The target was an SH3 domain-containing protein from Prolixibacteraceae.

Target sequence: MNMRFFAVMMMGVVLMTSCVKKKKEAVQPLDTSAGSEMVHAVAVKKALQANAYTYLLVSEGDQDYWIAVDKMEPEVGGTYFFADAMEMKEFKSNDLDTIFASVFFVQKLSTTKDASTMSMKNPHGTAPGRQSVDQDESISVAPAEGGITIASLFENKADYSGKDVIVSGKVVKVNNGIMGRNWVHIQDGTNADGSYDLTLTTDAEVAVGDVVTMQGTVALDKDFGAGYFYDVIVESATVK

Starting minibinder: QSEPEMYEELIEALEEAMKLGKYSMEDFMAYLKKIGKGSIFERLAKNPDLKREFFKAFEEIKAKAQ

All structures and changes in binding were computed, not measured.

## Mutant 1: Phe55Arg

Phe55Arg lowered predicted affinity relative to the start. In binder helix 4, Phe55 had rested against target Met88, while the mutant could not be placed reliably. A charged side chain probably made a poor partner for the nonpolar methionine.

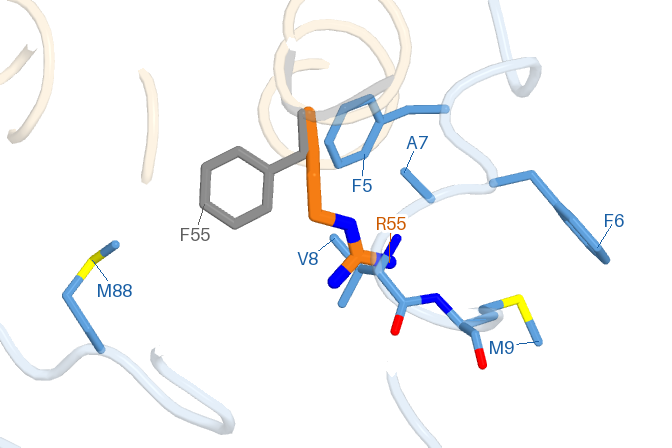
Phe55Arg overlaid on the earlier pose near target Met88, with the old side chain gray, the new one orange and target residues blue. Dashes in these pictures mark polar contacts in a single prediction; the text counts only contacts that most of the models share.

## Mutant 2: Phe55Lys

Phe55Lys also gave a poorer predicted binder, again without a dependable pose. Both cationic replacements had fared badly, suggesting that target Met88 preferred a hydrophobic neighbor.

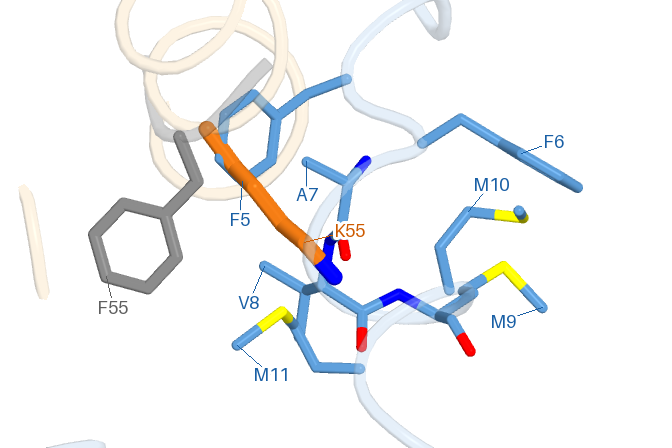
Phe55Lys overlaid on the earlier pose, with target residues Phe5 through Met11.

## Mutant 3: Glu53Tyr

Glu53Tyr was computed to be unfavorable. Glu53, in binder helix 4, had no consistent target partner, and the mutant's placement was uncertain, so the contacts did not explain the loss.

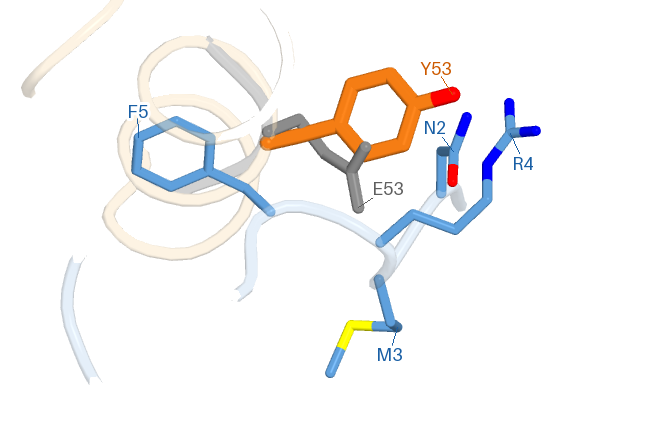
Glu53Tyr superimposed on the earlier pose, with target Asn2, Met3, Arg4 and Phe5.

## Mutant 4: Lys33His

The Lys33His mutant was predicted to bind more weakly. Lys33 had formed a salt bridge from binder helix 2 to target Asp70. Histidine is shorter, more rigid and mostly uncharged, but without a trustworthy pose the effects of shape and charge could not be separated.

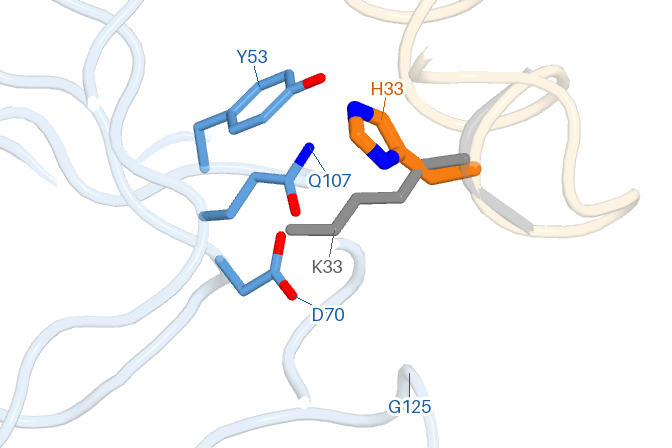
Lys33His overlaid on the earlier pose, near target Tyr53 and Asp70.

## Mutant 5: Lys56His

Lys56His left predicted affinity about level. The binder shifted, but neither side chain at this helix 4 position engaged the target consistently. The starting sequence remained the working design.

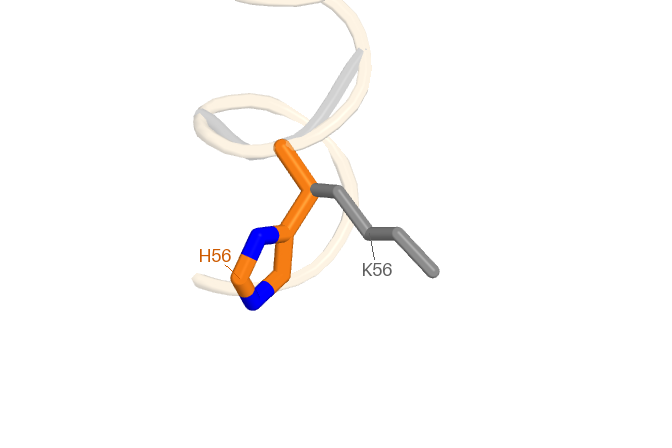
Lys56His with the old binder overlaid on the new pose and no target residue near enough to draw.

## Mutant 6: Glu42Phe

With Glu42Phe, predicted affinity rose. Glu42, in binder helix 3, had lain against target Met86 and hydrogen-bonded to Gln107. In an altered pose, phenylalanine contacted both, along with target Ala85, Phe105 and Val106. Covering these largely nonpolar strand residues with a ring apparently outweighed the lost hydrogen bond. This mutant became the working design.

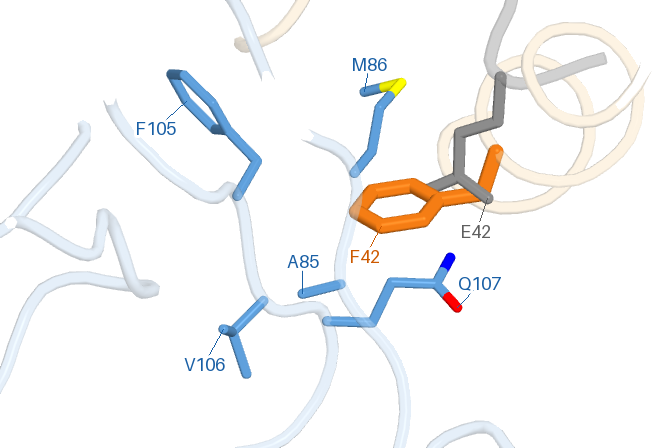
Glu42Phe among target Ala85, Met86, Phe105, Val106 and Gln107.

## Mutant 7: Met29Lys

Predicted affinity fell sharply with Met29Lys. Met29 of binder helix 2 had leaned on target Phe105, and no reliable complex emerged for the mutant. Lysine is similarly long and flexible, so the likely penalty was its charge, which is costly to bury.

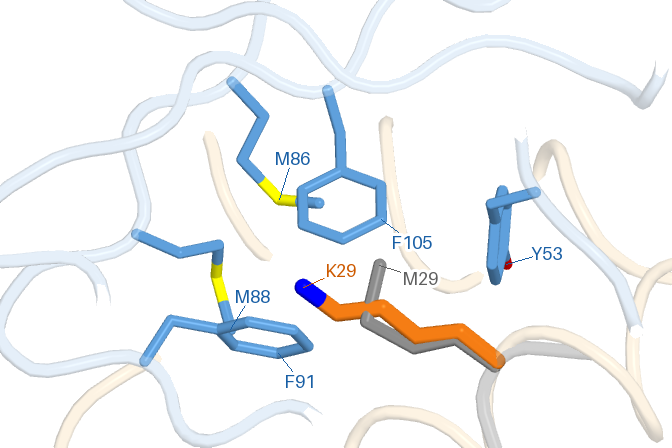
Met29Lys overlaid on the earlier pose, with target Tyr53, Met86, Met88, Phe91 and Phe105.

## Mutant 8: Glu26Val

Glu26Val produced a far poorer predicted binder. From binder helix 2, Glu26 had hydrogen-bonded to target Tyr55, Ser93 and the backbone of Asn94 and Asp95, while fitting against Tyr53 and Phe91. The mutant had no credible pose. Valine's side chain cannot hydrogen-bond, and losing that network probably cost much more than was saved by removing a like charge near target Asp95.

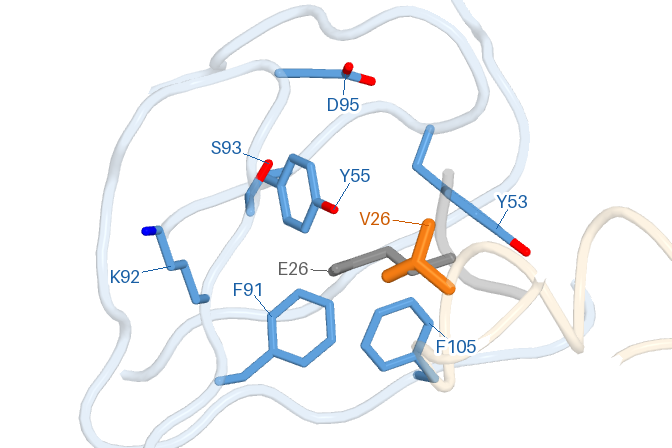
Glu26Val with target Tyr53, Tyr55, Phe91, Ser93 and Asp95.

## Mutant 9: Ser39Pro

Ser39Pro was computed to be roughly neutral and was not kept. Although the pose moved, serine and proline at this binder helix 3 position each only grazed target Gln107, consistent with a peripheral role.

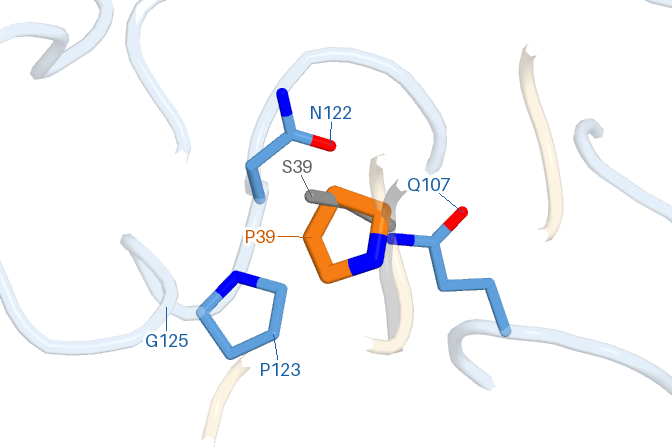
Ser39Pro near target Gln107, with the old binder superimposed on the new pose.

## Mutant 10: Glu3Pro

The Glu3Pro mutant was predicted to bind more tightly. Glu3, in binder helix 1, had lacked a steady partner, whereas proline settled against target Phe224 and Tyr230. As the pose shifted, binder Pro4, Tyr7 and Arg43 gained contacts with target Trp183, Ile178 and Ala226, respectively. Proline suits both aromatic surfaces and the first turn of a helix, which may have encouraged this broader interface. The substitution joined Glu42Phe in the working design.

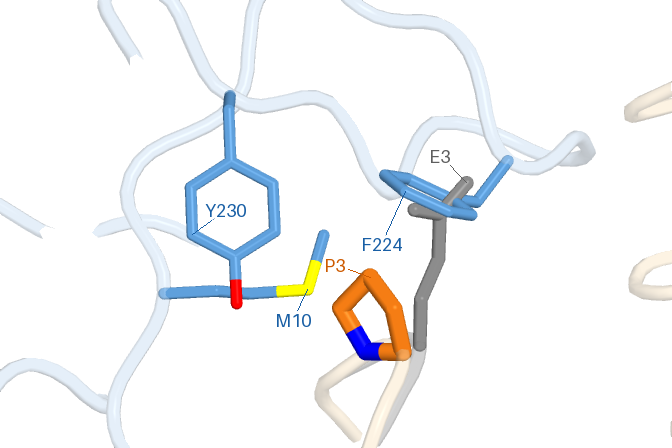
Glu3Pro near target Phe224 and Tyr230, with the old binder overlaid on the new pose.

## Mutant 11: Phe41Val

Phe41Val made little difference to predicted affinity. Valine preserved the contact between binder helix 3 and target Met86, suggesting that a smaller hydrophobic group sufficed. In the shifted pose, binder Met29 and Ala30 engaged target Tyr53, while binder Pro3 and Arg43 left target Tyr230 and Tyr228, respectively. The working design kept Phe41.

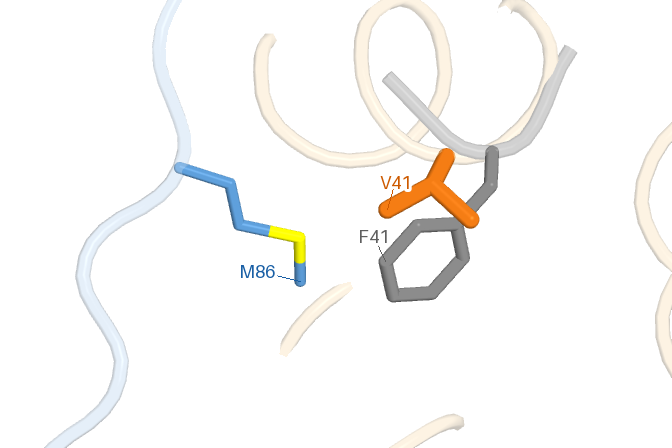
Phe41Val beside target Met86, with the old binder placed on the new pose.

## Mutant 12: Glu5Ala

Glu5Ala reduced predicted affinity. Glu5 of binder helix 1 had made no lasting contact, and alanine merely brushed target Lys173 and Asn175. The pose changed, with binder Phe42 trading target Asp84 for Phe105, among other adjustments. The contacts gave no clear cause, though removing a negative charge near target Lys173 may have mattered.

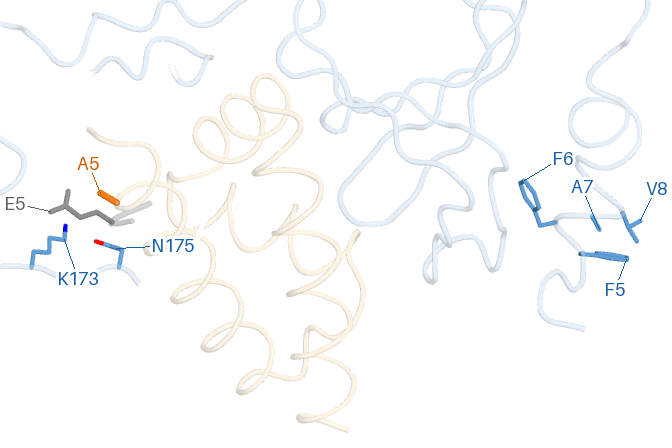
Glu5Ala with target Lys173 and Asn175.

## Mutant 13: Pro4Val

Predicted binding was essentially unchanged by Pro4Val. In binder helix 1, Pro4 had touched target Asn175, Ile178 and Trp183, of which valine retained only Trp183. Binder Arg43 also lost its hydrogen bond and packing with target Tyr228. These contacts seemed dispensable, but with no gain, Pro4 stayed.

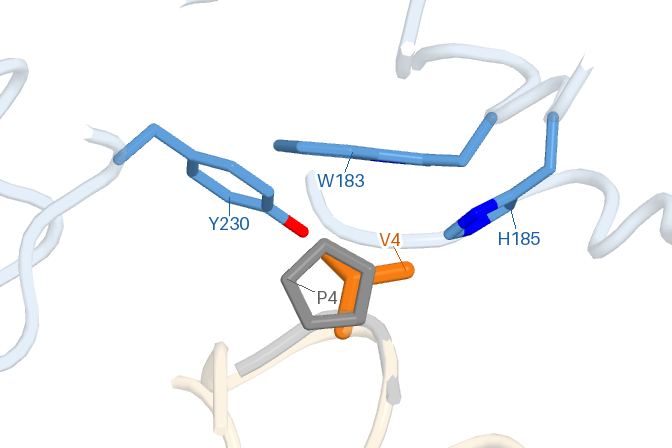
Pro4Val near target Trp183, His185 and Tyr230, with the old binder overlaid on the new pose.

## Mutant 14: Lys33Leu

Lys33Leu gave a comparable predicted binder and was not adopted. Leucine lay against target Tyr53 and Asp70 without lysine's salt bridge, and binder Met29 also reached that tyrosine. Packing could apparently stand in for the ion pair, so lost charge alone was unlikely to explain Lys33His.

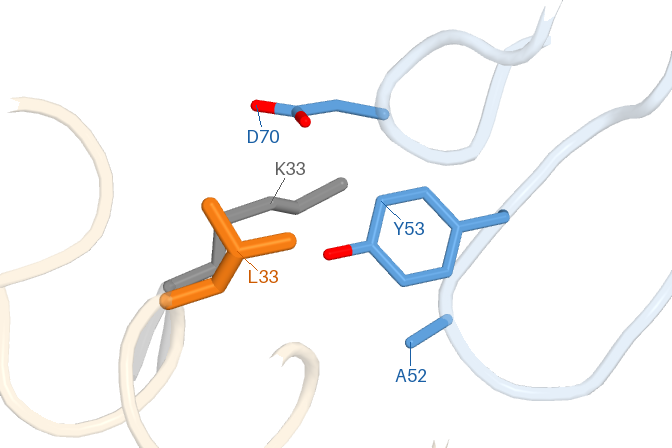
Lys33Leu beside target Ala52, Tyr53 and Asp70.

## Mutant 15: Glu5Asp

Glu5Asp was computed to be favorable. Where glutamate had found no stable partner, aspartate formed a salt bridge with target Lys173 and a hydrogen bond with Asn175. Elsewhere, binder Ser2 replaced Arg43 against target Tyr228, and binder Phe42 exchanged target Asp84 for Phe105. Together with Glu5Ala, this suggested that the site rewarded a carboxylate, best positioned by the shorter side chain. Asp5 was carried into the working design.

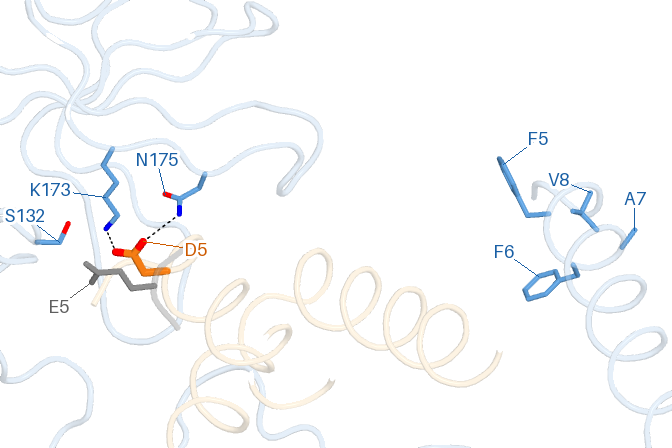
Glu5Asp with target Ser132, Lys173 and Asn175.

## Mutant 16: Arg43Trp

Arg43Trp weakened predicted binding. Arg43, in binder helix 3, had contacted target Ala226. Tryptophan kept that contact, reached target Tyr228 and hydrogen-bonded to the Phe224 backbone. Among other rearrangements, binder Ser2 and Lys33 lost target Tyr228 and Tyr53, respectively. The bulky ring may have disturbed its surroundings, but the contacts alone did not account for the decline.

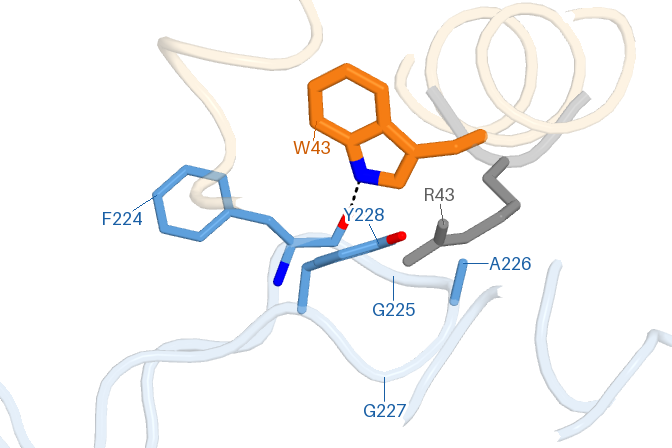
Arg43Trp alongside target residues Phe224 through Tyr228.

## Mutant 17: Glu26Pro

The Glu26Pro mutant was predicted to bind far more weakly. Proline still met target Tyr53 and Phe91, but the hydrogen bonds to target Tyr55, Ser93, Asn94 and Asp95 disappeared. It may also have strained binder helix 2, although the large loss with valine pointed to the missing polar network as the shared cause.

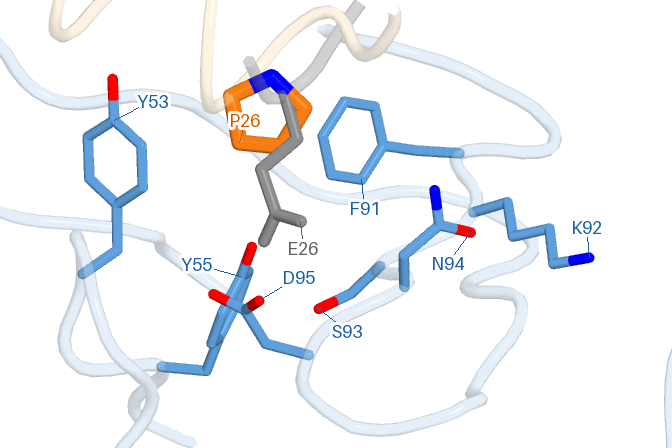
Glu26Pro with target Tyr53, Tyr55 and Phe91 through Asp95.

## Mutant 18: Leu44Gly

Predicted affinity fell with Leu44Gly. Both residues only skimmed target Ala226, so the effect was probably indirect, perhaps through glycine loosening binder helix 3. Despite some new contacts elsewhere, binder Asp5 lost its hydrogen bond to target Asn175, and binder Glu8 no longer rested against that residue.

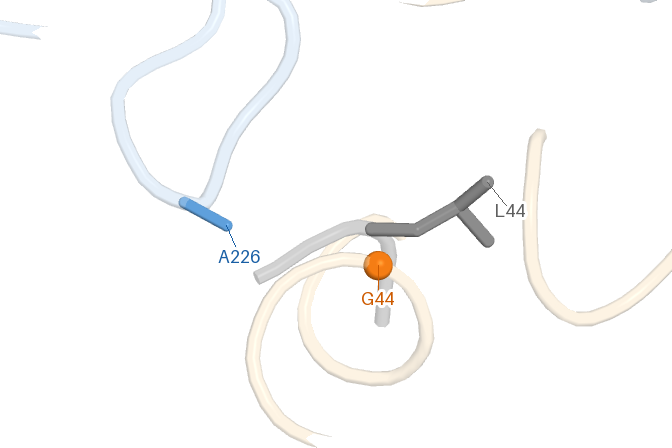
Leu44Gly beside target Ala226.

## Final design and target preferences

The best design combined Glu3Pro + Glu5Asp + Glu42Phe. It was a far better predicted binder than the start, with a confidently modelled interface.

Final sequence: QSPPDMYEELIEALEEAMKLGKYSMEDFMAYLKKIGKGSIFFRLAKNPDLKREFFKAFEEIKAKAQ

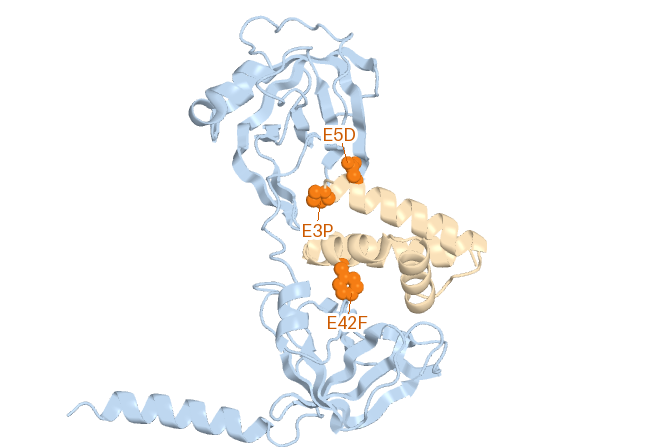
The final complex, with the target pale blue, the binder pale orange and side chains that differ from the start as orange spheres.

The predictions depended most on two positions in binder helix 2. They favored glutamate at 26, hydrogen-bonded to target Tyr55 and the Ser93 to Asp95 segment, and a nonpolar side chain at 29 against target Phe105. Nearby, they favored an aromatic ring at binder position 42 over target Met86, Phe105 and Val106, and phenylalanine at binder position 55 against target Met88. In binder helix 1, they preferred proline at 3, which finished against target Tyr228, and aspartate at 5, facing target Lys173 and Asn175. The binder tolerated valine at 4 or 41, leucine at 33, proline at 39 and histidine at 56.

The predictions disfavored removing the hydrogen bonds of binder Glu26, placing positive charge at 29 or 55, and trimming position 5 to alanine or 44 to glycine. Histidine at 33, tryptophan at 43 and tyrosine at 53 were also computed to be unfavorable, so an added aromatic ring helped only at 42, where it met a largely nonpolar strand surface.